Designing a minibinder against a bacterial tryptophan 2,3-dioxygenase

How does a small protein grip a surface that is both oily and charged? This site on bacterial tryptophan 2,3-dioxygenase, an enzyme of tryptophan breakdown, mixes leucines and aromatic rings with arginines and acidic side chains. A binder must cover the nonpolar parts without stranding charges away from water. Every structure and binding change described here is a computational prediction, not an observation.

The target sequence: MRHHGVDAPNGDDDAARTARLTALASLYRDHSSPDRALLHEVCELFVDHDEAIARWRFHHTLMAAREIGTRHGTGGSLGVDYLRSTVDRRFFPELWEVRALL

The starting binder, 87 residues long: SDEERAAQDVAILELLKDYLRDDEGDDDVRVRLASYRALRAAVRELIERPRKGGHPSRAEKLVEVLLELIEDLEEEYEELDEEEEDD

Predicted structure:
Amino acid sequence: MRHHGVDAPNGDDDAARTARLTALASLYRDHSSPDRALLHEVCELFVDHDEAIARWRFHHTLMAAREIGTRHGTGGSLGVDYLRSTVDRRFFPELWEVRALL
Amino acid sequence: SDEERAAQDVAILELLKDYLRDDEGDDDVRVRLASYRALRAAVRELIERPRKGGHPSRAEKLVEVLLELIEDLEEEYEELDEEEEDD
């Protein structure tokens, strides 16, 4: 038996994540202000970069599947699911997540 | 309030810095180096766009801090790249 939540961080990570997500939502809702427009553009650059990496990884996944041969995974779920799990990773999950909160 | 917005802008900066430092990388050092170089160039181009002499806003100062971090990471990965030349 274990209480992993008790020994985990005191919620510093949760509080920091919540503050960042709240700040992102505020920025994306109102960035017409001149003093926030630049920061919004930088955030969009980072999203663009994260998107480019995801496309590169997806393409790389397809290349690996062609070279490894899907015959080892008849049904395909084991190999394809593993490869797909790497494509779903985001470096900036909060930048993607905030869009659903708007 | 202006203080609340400033705190929000700092929180966003910290998020972007965490992204830059995320080295859970299954990426090659050279891919990371190229990525930092591309980000540095894009962010710099963004700040240096000819605007109507726009005065340094709080956001511009925060972005300059971000640029410094990108440059530091670029230097770190240049050193890592030199170590990998032993391969």
């Amino acid at each position: 038996m274990r209480h992993h939540g008790v020994d985990a961080p005191n919620g510093d990570d949760d509080a920091a994540r919540t503050a960042r997500l709240t700040a992102l939502a505020s920025l994306y809702r109102d960035h017409s202000s001149p003093d926030r427009a630049l920061l919004h553009e930088v955030c969009e650059l980072f999203v663009d970069h994260d998107e480019a990496i995801a496309r590169w990884r997806f393409h790389h996944t397809l290349m690996a599947a062609r070279e490894i041969g899907t015959r080892h995974g008849t049904g395909g779920s084991l190999g394809v699911d593993y490869l797909r799990s790497t494509v779903d990773r985001r470096f900036f999950p909060e930048l993607w997540e905030v869009r659903a909160l708007l | 309030s202006d203080e609340e917005r400033a705190a929000q802008d700092v929180a966003i900066l910290e998020l972007l810095k965490d992204y830059l430092r995320d080295d859970e990388g299954d990426d090659d050092v050279r891919v990371r180096l190229a990525s930092y170089r591309a980000l540095r160039a894009a962010v710099r181009e963004l700040i240096e766009r000819p605007r109507k002499g726009g005065h340094p806003s709080r956001a511009e100062k925060l972005v300059e801090v971000l640029l410094e971090l990108i440059e530091d990471l670029e230097e770190e990965y240049e050193e890592l790249d030199e170590e990998e030349e032993d391969d």

The binder starts with helix 1 against target A23, L24, L27 and L39, and helices 2 and 3 against target L38, V42, L45 and F46. Edits always refer to the binder. Each mutant is made from the current lead, initially the starting design, and compared with it.

1. Q: A colleague expects L16D to bind more poorly than the current lead. Does the prediction agree? A: Yes, it does. Binder L16, in helix 1, packs against target F46, whereas the aspartate mutant has no reliable modelled pose. The likely reason is that a carboxylate gives up favorable contact with water and gets little back from a phenyl ring.

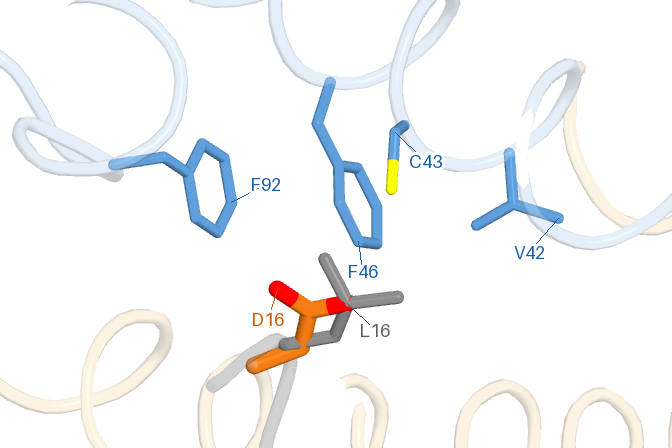
L16D near target V42, C43, F46 and F92, with the old side chain gray, the new one orange and target residues blue. Each close-up shows one of several predicted models, with close polar atoms joined by dashes; only those that persist from model to model count as bonds in the text.

2. Q: If D26Y/L46Y were built, would it beat the current lead? A: Probably not; it is predicted to fall short. Binder D26, in a loop, forms a salt bridge with target R57, and binder L46, in helix 2, nestles against target L38, E41, V42 and L45. The mutant cannot be placed with confidence. Lost charge pairing or crowding by a bulky ring could be responsible, but the edits cannot be judged separately.

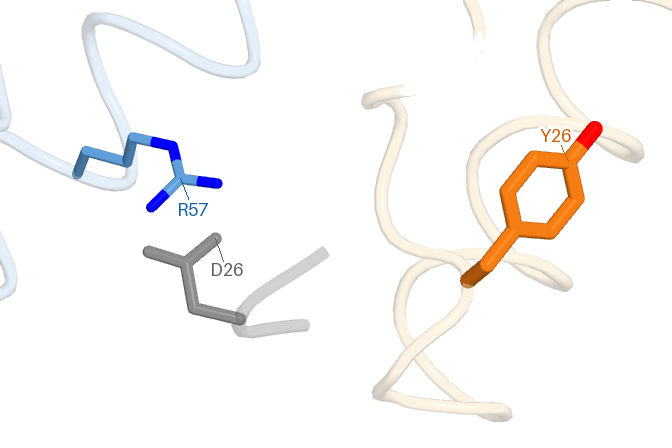
D26Y beside target R57, with the mutant laid onto the earlier design's pose.

3. Q: Does R51Y still hold onto the target as well as before? A: Yes, about as well, by prediction. Binder R51, in a loop, pairs with target E41, while the tyrosine finds no lasting partner. This salt bridge seems dispensable, perhaps because water competes for both charges. The current lead stays.

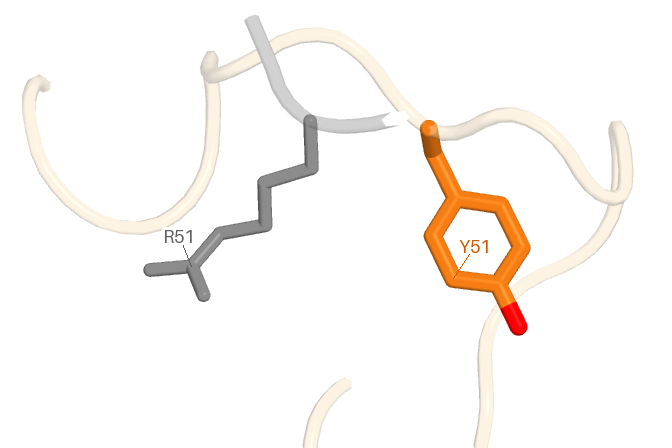
R51Y, with the old binder laid onto the new pose and no target residue close enough to draw.

4. Q: Is it true that Q8S/D26L weakens binding? A: No, predicted binding is comparable. In helix 1, binder Q8 touches target A23 and hydrogen-bonds to target S26; serine only grazes target A23 and R36. Binder position 26 trades its salt bridge with target R57 for leucine packing on target F91. Gains and losses may cancel, or each may be small. Neither edit is kept.

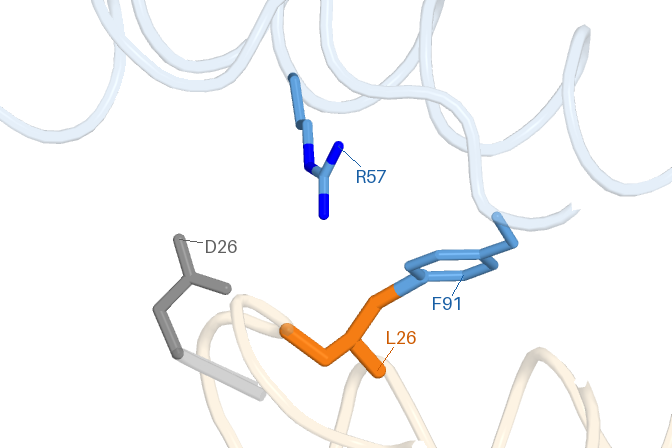
D26L with target R57 and F91.

5. Q: Would G25L outdo the current lead? A: Most likely, yes, and by a large predicted margin. Binder G25, a loop residue, has no stable target contact, while leucine packs against target F91. Covering that ring plausibly adds hydrophobic contact, and replacing glycine may also steady the loop. Farther away, binder S57 gains a hydrogen bond to the backbone of target P34, and the backbones of binder R58 and A59 bond to target D35. G25L is carried forward in the new current lead.

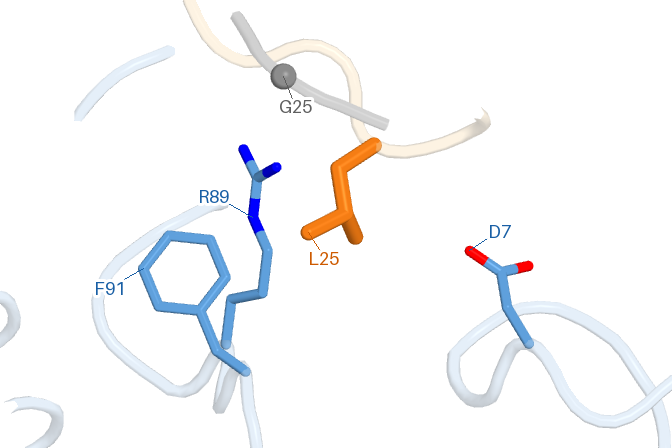
G25L with target D7, R89 and F91.

6. Q: Does R49Y keep the same grip on the target? A: No, it is predicted to hold less well. In the current lead, binder loop residue R49 forms a salt bridge with target E41, and tyrosine offers no steady contact in its place. Binder S57 and R58 also lose their hydrogen bonds to target P34 and D35. Since R51Y was tolerated in the starting design, the cost may reflect this wider shift as well as the lost charge.

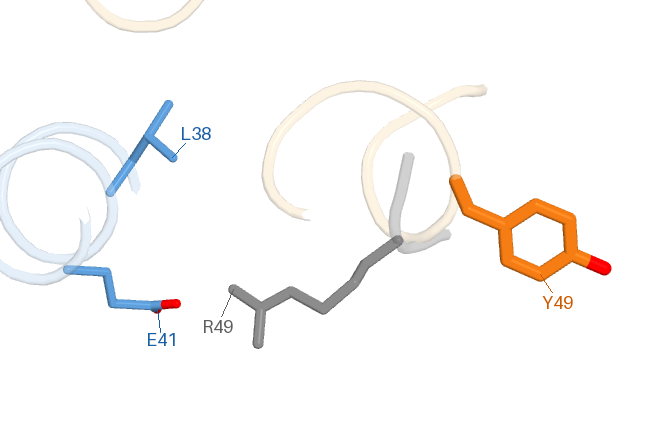
R49Y with target L38 and E41.

7. Q: My colleague thinks A38L/R49Y is a poorer binder than the current lead. Is that so? A: Yes, far poorer in the model. The salt bridge from binder R49 to target E41 disappears again. Binder A38, in helix 2, just brushes target H49, and leucine there makes no consistent target contact. The drop exceeds that of R49Y alone, suggesting that A38L adds a cost in this pairing, though the contacts do not show why.

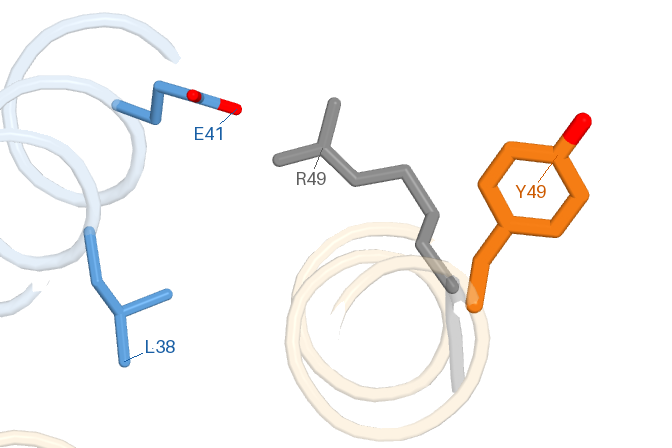
R49Y, in the double mutant, with target L38 and E41.

8. Q: Suppose we made L15D/R58Q: would it come out ahead? A: Probably not; its computed binding is weaker. Binder L15, in helix 1, packs on target R20 and L24. Aspartate still touches R20 but loses L24 and puts a negative charge near target E94. In helix 3, binder R58 packs on target D35 and bonds to it through the backbone, whereas glutamine hardly reaches it. Either change could outweigh removing the arginine's charge from beside target R36.

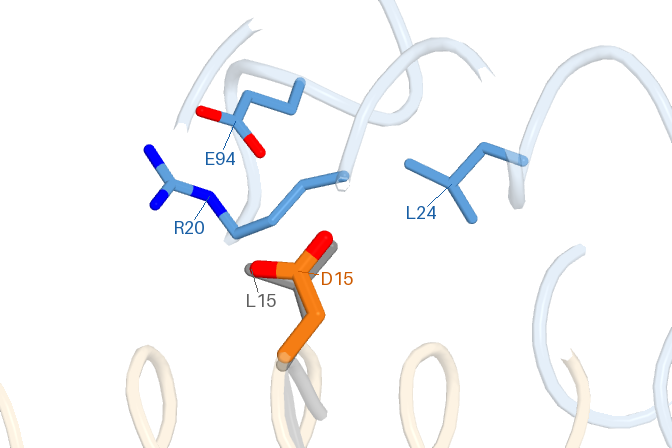
L15D with target R20, L24 and E94.

9. Q: Does L16I hold on as well as the current lead? A: No, its modelled binding is weaker. Isoleucine still packs on target F46, as leucine does, but binder I12 loses target L39 and binder Y19 loses its hydrogen bond to the backbone of target E94. Isoleucine branches closer to the backbone and may shift how helix 1 sits. Together with L16D, this suggests that the position needs both nonpolar character and a particular shape.

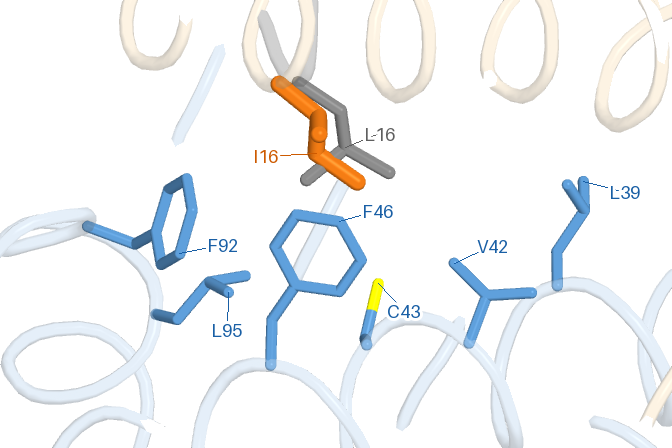
L16I among target L39, V42, C43, F46, F92 and L95.

10. Q: Is a colleague justified in expecting weaker binding from V43Y? A: Yes, the predicted loss is large. Binder V43, in helix 2, only skims target V42 and L45, while tyrosine packs against both and against target F46. However, binder S35 loses its packing on target H49, and the bonds from binder S57 to target P34 and binder R58 to target D35 break. The ring may act as a wedge, gaining local contact at the expense of the overall fit.

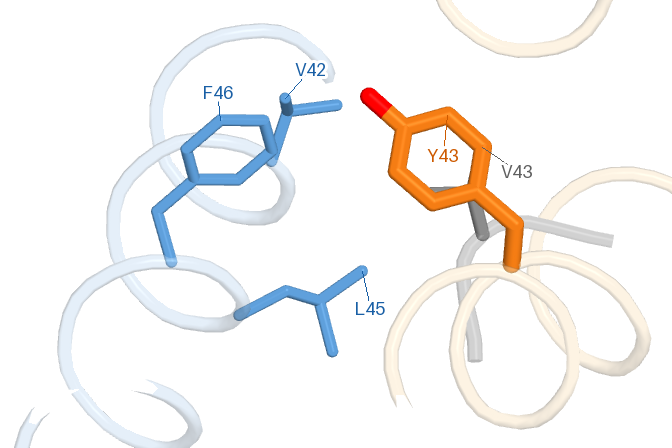
V43Y against target V42, L45 and F46.

11. Q: Assuming L16E/L66F were built, would it surpass the current lead? A: Probably not; it is predicted to fall far short. Binder L16 and L66, the latter in helix 3, both rest on target F46, and the mutant yields no trustworthy pose. A charge at binder position 16 is a reasonable suspect, given L16D, but the larger phenylalanine could contribute too.

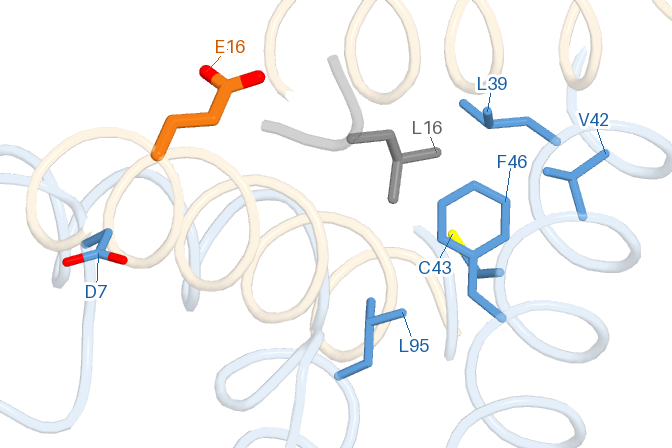
L16E near target L39, V42, C43, F46 and L95, with the mutant laid onto the earlier design's pose.

12. Q: Does D22V/L46V preserve the hold on the target? A: No, the computed hold is much weaker. Binder D22, in a loop, has no regular partner, and valine there barely reaches target F91. Shortening binder L46 to valine keeps target E41 and L45 but gives up target L38 and V42. Underfilling that nonpolar patch is a plausible cause, although D22V may share the blame.

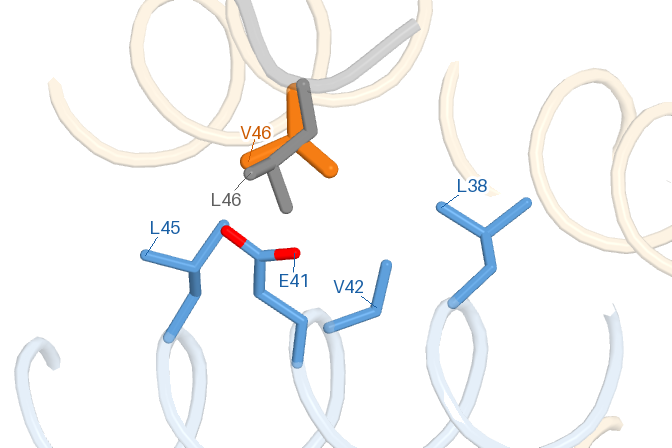
L46V with target L38, E41, V42 and L45.

13. Q: Is it true, as my colleague thinks, that E24D/V63I binds more poorly? A: Yes, according to the prediction. Binder loop position 24 makes no steady target contact with either acid. In helix 3, binder V63 touches target L38, L39 and V42; isoleucine loses L39, and the backbone bond between binder A59 and target D35 goes too. The extra carbon may nudge the helix away, though an indirect effect of E24D remains possible.

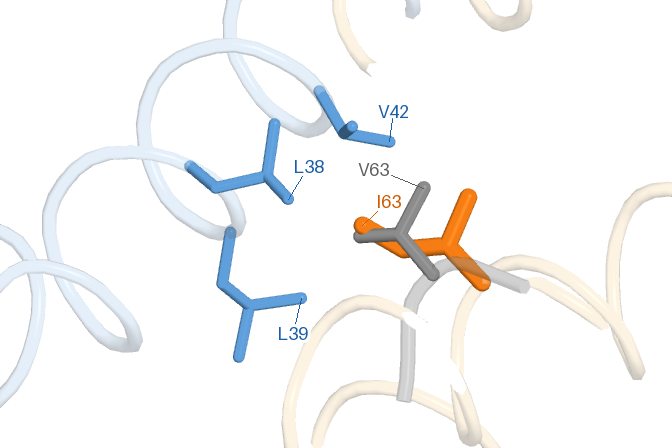
V63I with target L38, L39 and V42.

14. Q: Would E60F, if built, beat the current lead? A: Probably not; the model puts it behind. Binder E60, in helix 3, packs against target L38, presumably through the nonpolar stem of its side chain. Phenylalanine makes only glancing contact, and the nearby hydrogen bonds from binder S57 and A59 to the target backbone disappear. A flexible side chain with a water-loving tip may suit this spot better than a rigid ring.

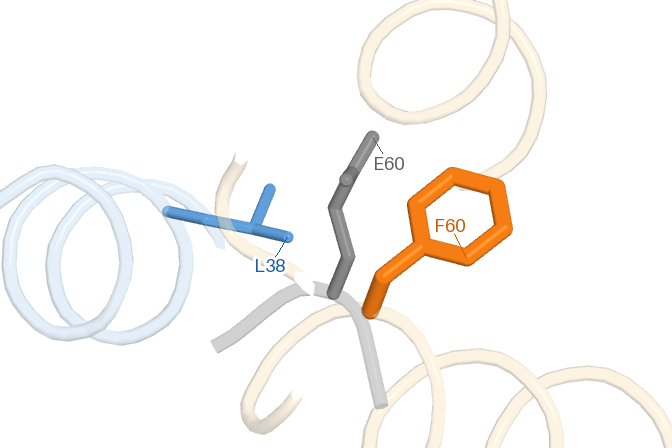
E60F beside target L38.

15. Q: Does L46A/E60L still bind as well as the current lead? A: No, it is expected to bind less well. Alanine at binder position 46 retains only target E41, abandoning target L38, V42 and L45. Leucine at binder position 60 scarcely touches target L38, much like phenylalanine. Both edits thin the packing around L38, which may explain the loss, but their shares are unknown.

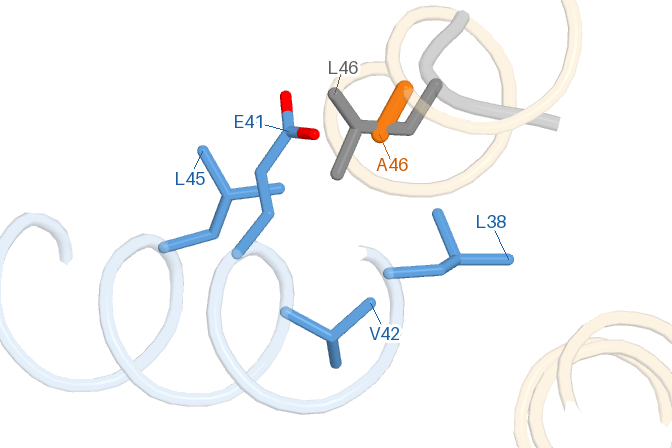
L46A with target L38, E41, V42 and L45.

16. Q: My colleague suspects that Q8A/Y19N binds more poorly than the current lead. Do you agree? A: No, it is predicted to bind more strongly. Alanine at binder position 8 keeps the contact with target A23 but drops the hydrogen bond to target S26. Also in helix 1, asparagine at position 19 keeps tyrosine's packing on target F92 and a hydrogen bond to target E94, while losing target P93 and the bond to E94's backbone. Binder L20 shifts from target F46 to F92, binder V31 reaches target W56, and binder S35 reaches target F91. Smaller side chains may let the binder settle closer, but neither edit can take sole credit. Both are carried forward.

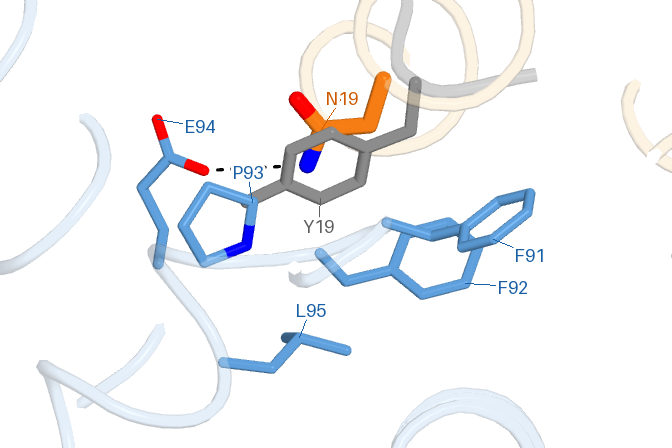
Y19N with target F91, F92, P93, E94 and L95.

The best design overall is Q8A/Y19N/G25L, with a confidently modelled interface and far better predicted binding than the start.

Its sequence: SDEERAAADVAILELLKDNLRDDELDDDVRVRLASYRALRAAVRELIERPRKGGHPSRAEKLVEVLLELIEDLEEEYEELDEEEEDD

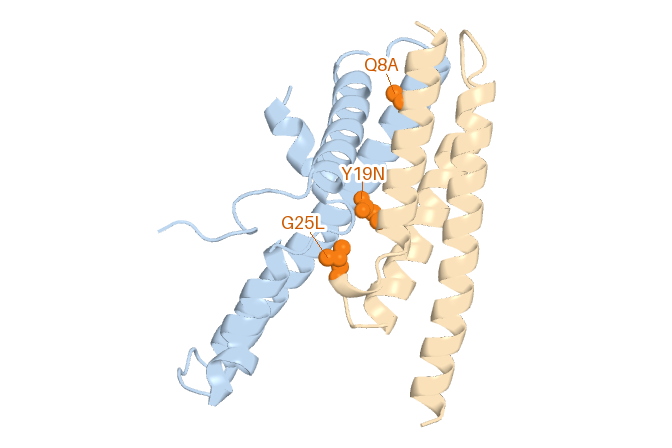
The whole final complex, with the target pale blue, the binder pale orange and side chains that differ from the start as orange spheres.

What does this target want from a binder? The predictions favor well-fitted nonpolar side chains: leucine at binder position 25 against target F91, which is the clearest single gain, and leucine at 16 against target F46. Evidence from paired edits also supports keeping binder L15 on target L24, and binder L46 and V63 on the patch around target L38 and V42. Binder I12, L39 and L66 complete the modelled core.

Around that core, the predictions favor binder A8 and N19 together, arginine at 49, glutamate at 60, and the start of helix 3 hydrogen-bonded to target D35. They argue against a charge or an isoleucine at binder position 16, aromatic rings at 43 and 60, and probably extra bulk at 38 or a shorter side chain at 46. Added contact appears to help only when the rest of the interface can stay seated.